Target, the dinitrogenase iron-molybdenum cofactor biosynthesis domain-containing protein from Bacteroidales: MDNKKEYNAFRVAAASTDGGYTVDTHFGRASEFYIYQFFEGEWVYVEKRTVPPVCQNGSHSRESMEKTVECFSDCQYVTASRIGAGANALLAEKGIVAMALPGELLDALDKIYKYNEIQNLFK

Starting nanobody, numbered sequentially along the chain: QLQLVESGGGLVQAGGSMRLSCAASGSVGHYRMGWHRQAPGKQRELVAAILFRRTTYDDSVKGRFTISRDNTKNTVYLQMNSLKVEDTAVYYCARKDPVDGRPVYYWGQGTQVTVSS

Predicted structure:
């Protein structure tokens, strides 16, 4: 099924350098994201996704950031240890909620789940 | 295609111990991995599951069974201690994968565990 807008499921992209066990890197420097999908009370691992880093050679552009953000078009949330204001704004333009949640990856996923549940109460 | 191959089953006396192994042809470290069992005339039931450091056990095996894994060997284990006759079943290894956005189990062929009194 190609429809990523099924209402009982959502995806999170988490930046990690230790094989997807901790959220441990800045969004702008991250090249590996671990994609998890929440479906009917469970977290299911989808894939490791390699993305071009936003900040290359000490610089970045809106074009490079847009290219990286497009890699998360199927995700509702992105998490990293830190997320800059520019990246946050561009993710928001694409309807992606960015959350800085350093620590164990499953703990970050649970916090995002709780956030998602609260947001659904006001829809 | 993912293959899961269980081994280590057999005959054991009540009160004894046994370790089951599940060799996977793919990664186990990011997936929810589990052991299920099916006794004659009964439905398959979850015994134990592991996702990262989080483990879940059926109440009937808590304190007696331990699920673990070795991500470098793509292998999941079930250590079974203080075995009881009611633990007699075919034990299946499982990996939960997304298929079209839904969790789907991939199963091994099973290994027979028989506990004699």
């Amino acid at each position: 099924m190609d429809n990523k807008k099924e209402y009982n499921a959502f995806r999170v992209a988490a930046a990690s350098t230790d094989g997807g066990y901790t959220v441990d890197t800045h969004f702008g420097r991250a090249s590996e994201f671990y994609i998890y999908q929440f479906f009917e009370g469970e977290w299911v691992y989808v894939e490791k996704r390699t993305v071009p880093p936003v900040c290359q050679n000490g610089s970045h552009s809106r074009e490079s950031m847009e290219k990286t953000v497009e890699c998360f078009s199927d995700c509702q949330y992105v998490t990293a240890s830190r997320i800059g204001a520019g990246a946050n704004a561009l993710l928001a333009e694409k309807g992606i909620v960015a959350m800085a949640l350093p620590g164990e990856l499953l703990d970050a996923l649970d916090k995002i789940y709780k956030y998602n549940e609260i947001q659904n109460l006001f829809k | 295609q993912l293959q899961l191959v269980e081994s280590g089953g057999g005959l054991v006396q009540a009160g004894g111990s046994m370790r089951l192994s599940c060799a996977a042809s793919g990664s186990v470290g990011h997936y929810r991995m589990g052991w299920h069992r099916q006794a004659p005339g009964k439905q398959r039931e979850l015994v134990a599951a592991i996702l990262f450091r989080r483990t879940t056990y059926d109440d009937s095996v808590k304190g007696r069974f331990t699920i673990s894994r070795d991500n470098t060997k793509n292998t999941v284990y079930l250590q079974m201690n203080s075995l009881k006759v009611e633990d007699t079943a075919v034990y299946y290894c499982a990996r939960k994968d997304p298929v079209d956005g839904r969790p789907v189990y991939y199963w091994g062929q099973g290994t027979q565990v028989t506990v004699s009194s």

All structures here are predicted, and each outcome comes from scoring their interfaces, not from measurement.

Step 1. What does R53H do in the binder's CDR2 loop?

Prediction: The substitution is harmless but brings no gain. R53 forms a salt bridge with target E104, and histidine reaches the same residue through a hydrogen bond. A polar partner for this glutamate may be enough, even without a full positive charge. The starting design remains the reference for the next comparison.

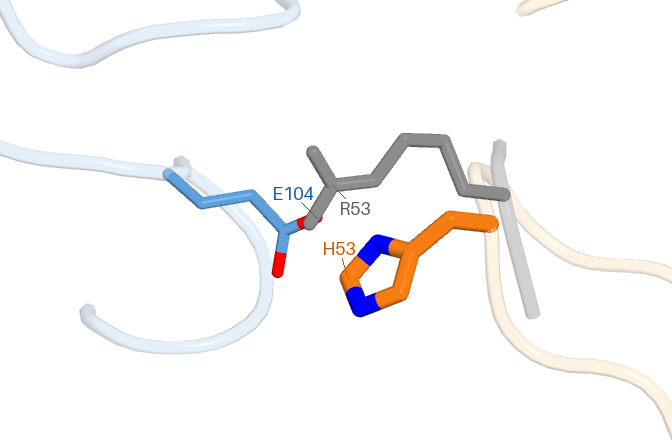
R53H beside target E104, with the old side chain in gray, the new one in orange and the target in blue. Each close-up shows one of several predicted models, with close polar atoms joined by dashes; the text goes by what most predictions agree on, which may be fewer bonds.

Step 2. How does the binder fare with H30N in CDR1 and Y105D in CDR3?

Prediction: It is less likely to bind, by the model. H30 lies against target Y34 and Y45, hydrogen bonds to the backbone of target G19, and uses its own backbone to bond to target Y36. Binder Y105 has no consistent partner on the target. The variant cannot be placed reliably, so its contacts offer no explanation and neither substitution can be singled out. Both are dropped.

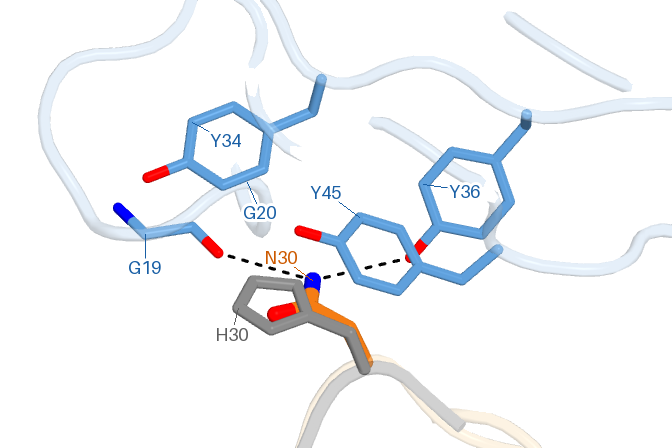
H30N with target G19, G20, Y34, Y36 and Y45.

Step 3. What follows from P98L in CDR3?

Prediction: The effect is strongly positive. Proline rests on V44 and V46 in a target strand, and leucine keeps that packing while extending to target Q37. The longer nonpolar side chain probably covers this surface more fully, outweighing the loss of a hydrogen bond between framework N71 and target Y21. This variant becomes the reference.

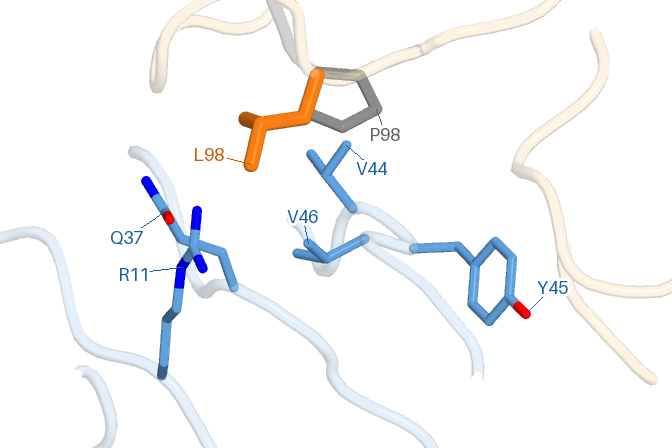
P98L among target R11, Q37, V44, Y45 and V46.

Step 4. Does H30K in CDR1 change the picture?

Prediction: The variant is about level with the reference. Lysine gives up the hydrogen bond to target G19, but still lies along target Y34 and Y45 and keeps the backbone bond to target Y36. Elsewhere, binder R54 loses its salt bridge to target D107. Neither loss appears costly in this setting, and the reference keeps H30.

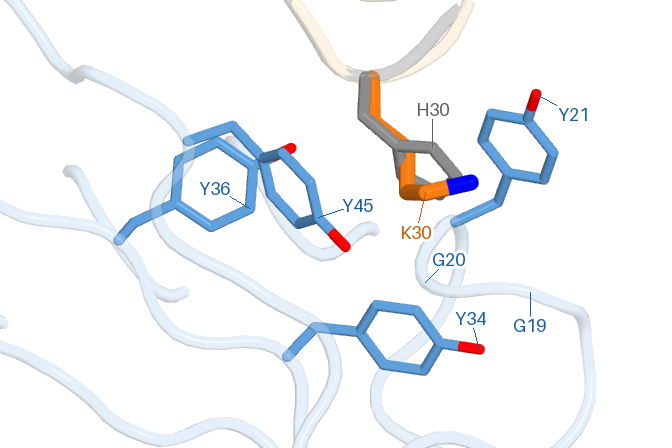
H30K with target G19, G20, Y21, Y34, Y36 and Y45.

Step 5. What is the effect of R54Y in CDR2?

Prediction: It is harmful. R54 sits against a target helix, touching L106 and forming salt bridges with D107 and D110. Tyrosine still touches L106 and hydrogen bonds to D107, but has no charge to pair with these aspartates. That likely explains the decline, which comes despite added packing by binder R53, R102 and P103. R54 stays.

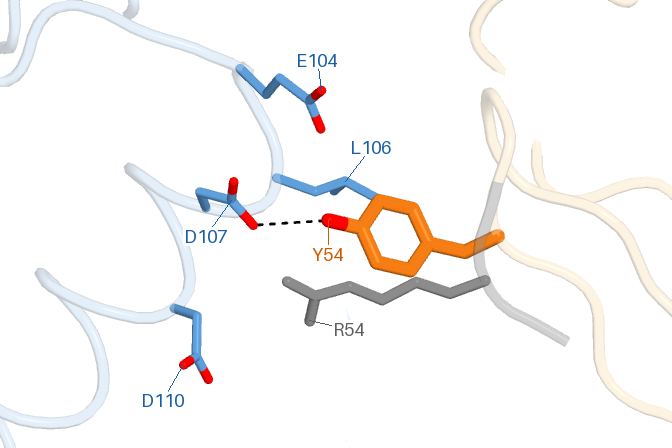
R54Y near target E104, L106, D107 and D110.

Step 6. What happens when CDR3 takes D97S and R102S together?

Prediction: The pair is superior by the score. Binder position 97 only grazes target V44, before and after. R102 has no stable contact in the reference, and S102 just brushes target F39. Nearby, binder L98 trades target Q37 for F39, and binder G101 loses its backbone hydrogen bond to Q37. Small, uncharged side chains may let the loop settle differently, though their separate contributions are unknown. Both enter the reference.

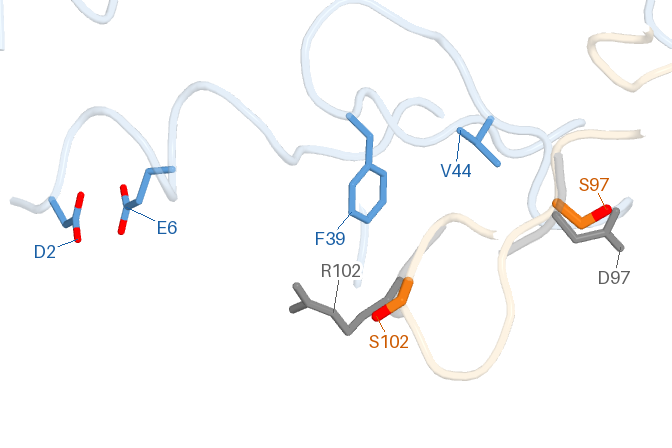
D97S and R102S with target D2, E6, F39 and V44.

Step 7. How do H30N in CDR1 and R54H in CDR2 perform as a pair?

Prediction: The variant is far less likely to bind, by the model. N30 retains histidine's contacts and adds a hydrogen bond to target Y36. H54 stays on target L106 but loses the salt bridges to D107 and D110, while binder L98 moves from target F39 back to Q37. Lost charge pairing is a plausible cause, given R54Y, but H30N may share responsibility. Neither is kept.

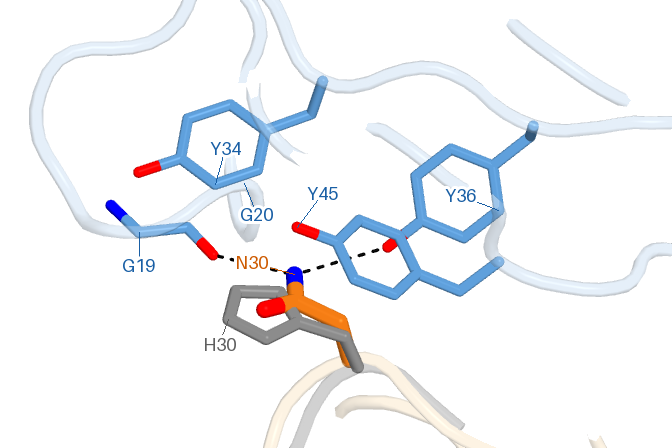
H30N among target G19, G20, Y34, Y36 and Y45.

Step 8. What comes of combining R54W in CDR2 with G101P in CDR3?

Prediction: The effect is strongly negative. Tryptophan preserves contact with target L106 but cannot replace arginine's salt bridges. G101 skims target F39, and proline only skims Q37 and F39. Binder L98 also comes away from target F39 and V44, although binder P103 picks up V44. Both the missing charge and a more constrained CDR3 could contribute. The reference is unchanged.

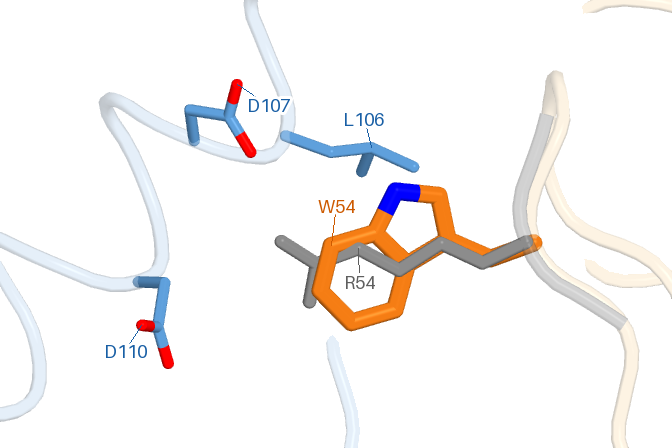
R54W beside target L106, D107 and D110.

Step 9. How does K96L in CDR3 compare with the reference?

Prediction: It is helpful. Lysine lies against target E42 and forms a salt bridge with it. Leucine gives up the bridge, keeps the packing and also reaches target V44, while binder R53 gains contact with target Y21. Nonpolar coverage around the valine seems to be worth more than this particular charge pair. K96L is carried forward.

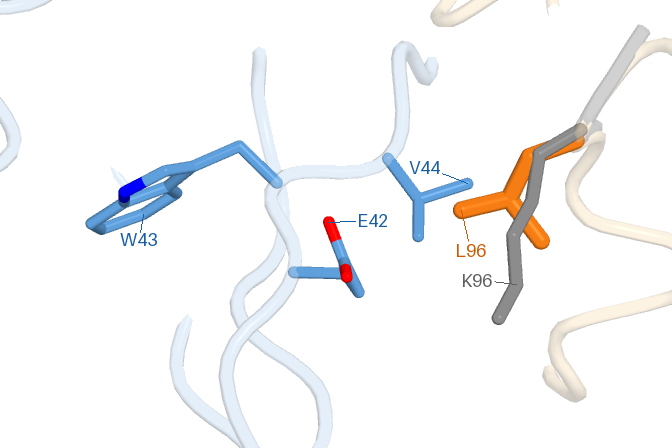
K96L with target E42, W43 and V44.

Step 10. What does P103R do in CDR3?

Prediction: The variant is far inferior by the score. Proline rests against target F39, whereas arginine finds no lasting partner, and the binder shifts. Binder H30 loses its backbone-mediated bonds with target G19 and Y36, and binder R32 stops packing against target E42. New polar contacts, including a salt bridge from binder R53 to target D18, do not compensate. Proline's ring may both cover the phenylalanine and hold the loop in shape. P103 is retained.

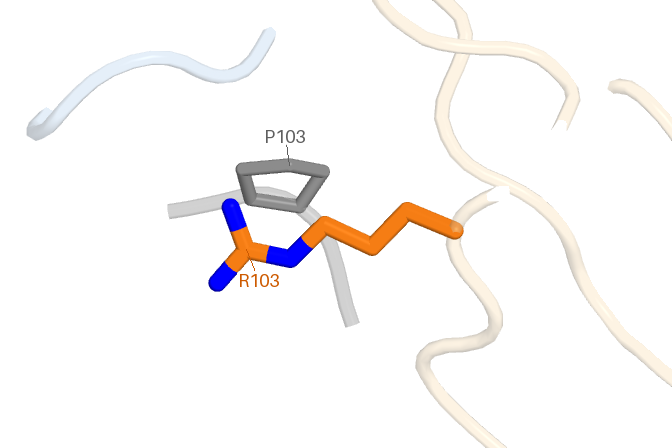
P103R with the old binder overlaid on the new pose and no target residue near enough to draw.

Step 11. How does CDR1 respond to H30W?

Prediction: The effect is neutral. Tryptophan reproduces histidine's packing against target Y34 and Y45, along with the hydrogen bonds to target G19 and Y36. The site apparently has room for a larger ring but offers it no new partner. The reference keeps histidine.

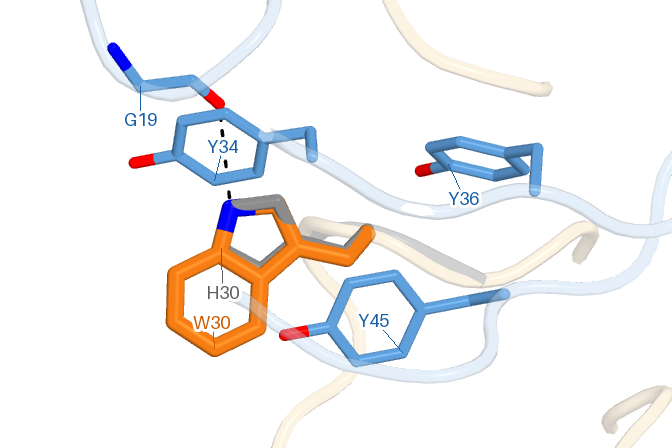
H30W with target G19, Y34, Y36 and Y45.

Step 12. What results from G29V in CDR1 together with F52L in CDR2?

Prediction: The design is more likely to bind, by the model. G29 makes no regular contact, while valine supplies a side chain that meets target Y21. L52 loses phenylalanine's contact with target Y36 but holds on to G20, Y21, L105 and L106. Framework R69 also gains a hydrogen bond to target Y21. Closer enclosure of that tyrosine may account for the gain, though neither substitution is tested alone. Both join the reference.

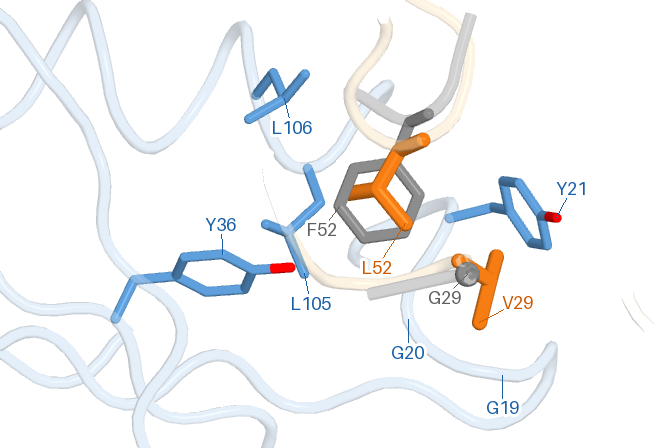
F52L and G29V among target G19, G20, Y21, Y36, L105 and L106.

Step 13. Where does P103G in CDR3 leave the design?

Prediction: The substitution is very harmful. Glycine loses proline's contact with target F39, and the binder changes position. Binder Y31 and R32 no longer pack against target Y45 and E42, respectively, and the contacts of binder H30 rearrange. Since a long side chain and an absent one fare similarly, proline's compact, rigid ring is probably what suits this position. The reference stands.

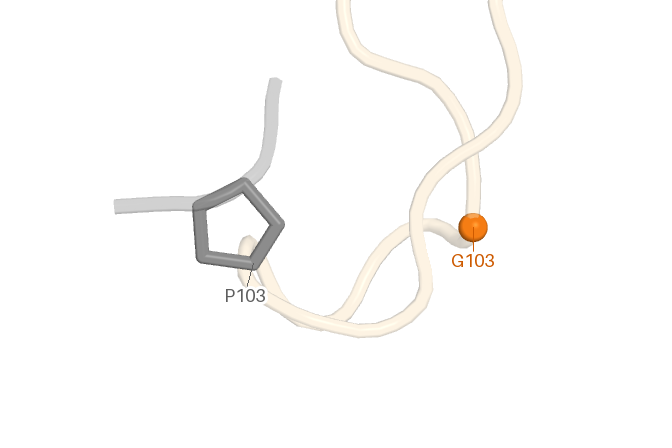
P103G with the old binder superimposed on the new pose and no target residue within drawing range.

Step 14. What is the consequence of Y31G in CDR1?

Prediction: The effect is large and negative. Binder Y31 lies against target Y45, which glycine can hardly reach, and binder L52 also loses contact with target G20. Removing the ring likely leaves the target tyrosine less covered, and glycine may loosen the loop as well. Y31 stays.

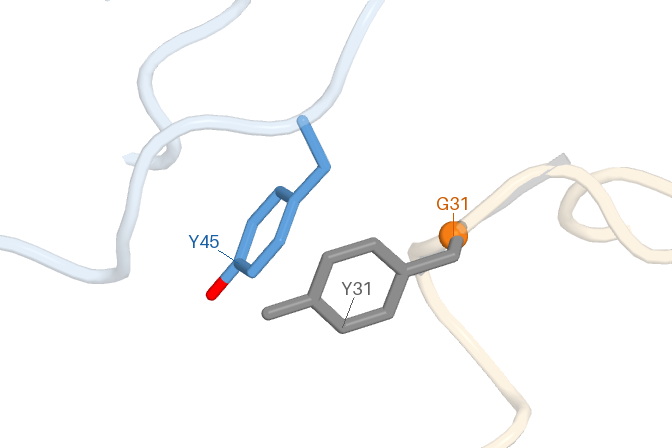
Y31G beside target Y45.

Step 15. How does the binder fare with G101L in CDR3?

Prediction: It is much less likely to bind, by the model. Glycine only brushes target F39, yet with leucine, which makes no dependable contact, the whole pose moves. Binder R32 loses its packing and salt bridge with target E42, and binder H30 loses its backbone bond to target Y36. New polar contacts from binder H30, Y31 and R53 do not offset this. The loop may need glycine's small size or backbone freedom, and G101 remains.

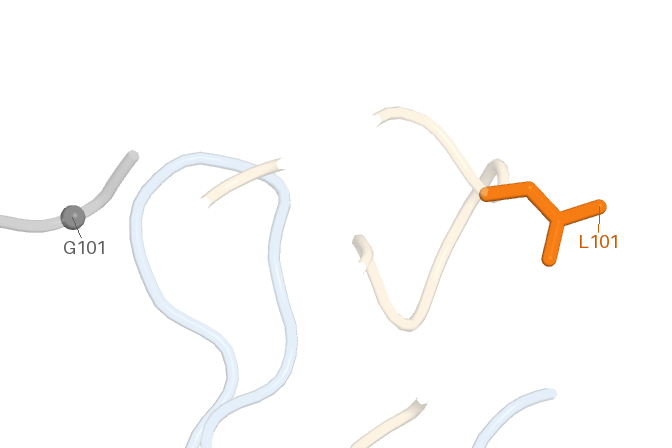
G101L with the old binder laid over the new pose and no target residue close enough to show.

Step 16. What does H30L do in CDR1?

Prediction: The variant and the reference are about equal by the score. Leucine cannot offer the side-chain hydrogen bond to target G19, but it preserves the packing with target Y34 and Y45 and the backbone bond to target Y36. Together with H30K and H30W, this suggests that the G19 bond is dispensable. H30L is not adopted.

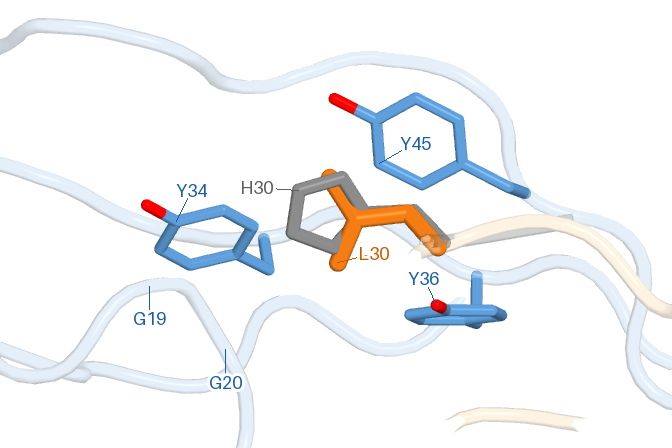
H30L with target G19, G20, Y34, Y36 and Y45.

The best design overall is the reference from step 12, which carries G29V, F52L, K96L, D97S, P98L and R102S. Its interface is predicted with confidence, and by the model it is far more likely to bind than the starting design.

Final sequence: QLQLVESGGGLVQAGGSMRLSCAASGSVVHYRMGWHRQAPGKQRELVAAILLRRTTYDDSVKGRFTISRDNTKNTVYLQMNSLKVEDTAVYYCARLSLVDGSPVYYWGQGTQVTVSS

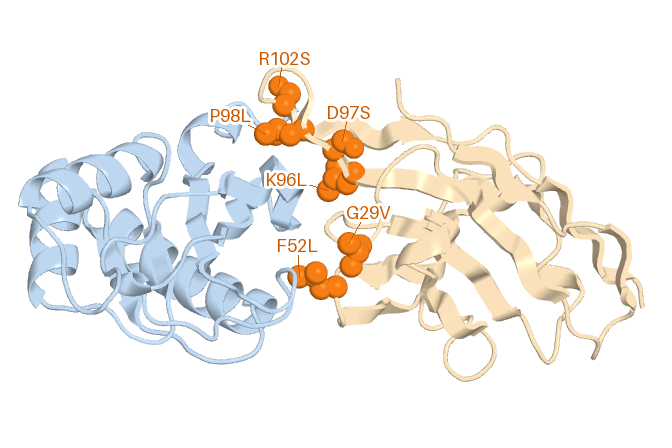
The whole final complex, with the target in pale blue, the binder in pale orange and side chains that differ from the start as orange spheres.

Against this target, the predictions favor nonpolar CDR3 side chains over the strand surface formed by target F39, V44 and V46. Leucines at binder positions 96 and 98 each help there, with proline at 103 covering F39 and glycine at 101 apparently supporting the loop's shape. Serines at binder positions 97 and 102 are favored as a pair.

At the target helix, the predictions favor arginine at binder position 54, facing D107 and D110, while binder L51 and L52 cover target L106. Binder position 53 accepts arginine or histidine opposite target E104. In CDR1, the model prefers tyrosine at 31 against target Y45 and, in combination with binder L52, valine at 29 against target Y21. Binder R32 pairs with target E42, though it is never varied. Binder position 30 tolerates histidine, lysine, tryptophan or leucine, all of which lie against target Y34 and Y45.

The changes to avoid, by these predictions, are removing the positive charge at binder position 54, stripping the ring from 31, replacing proline at 103 and adding bulk at 101. Asparagine at binder position 30 remains doubtful, since it appears only in paired substitutions that score below their references.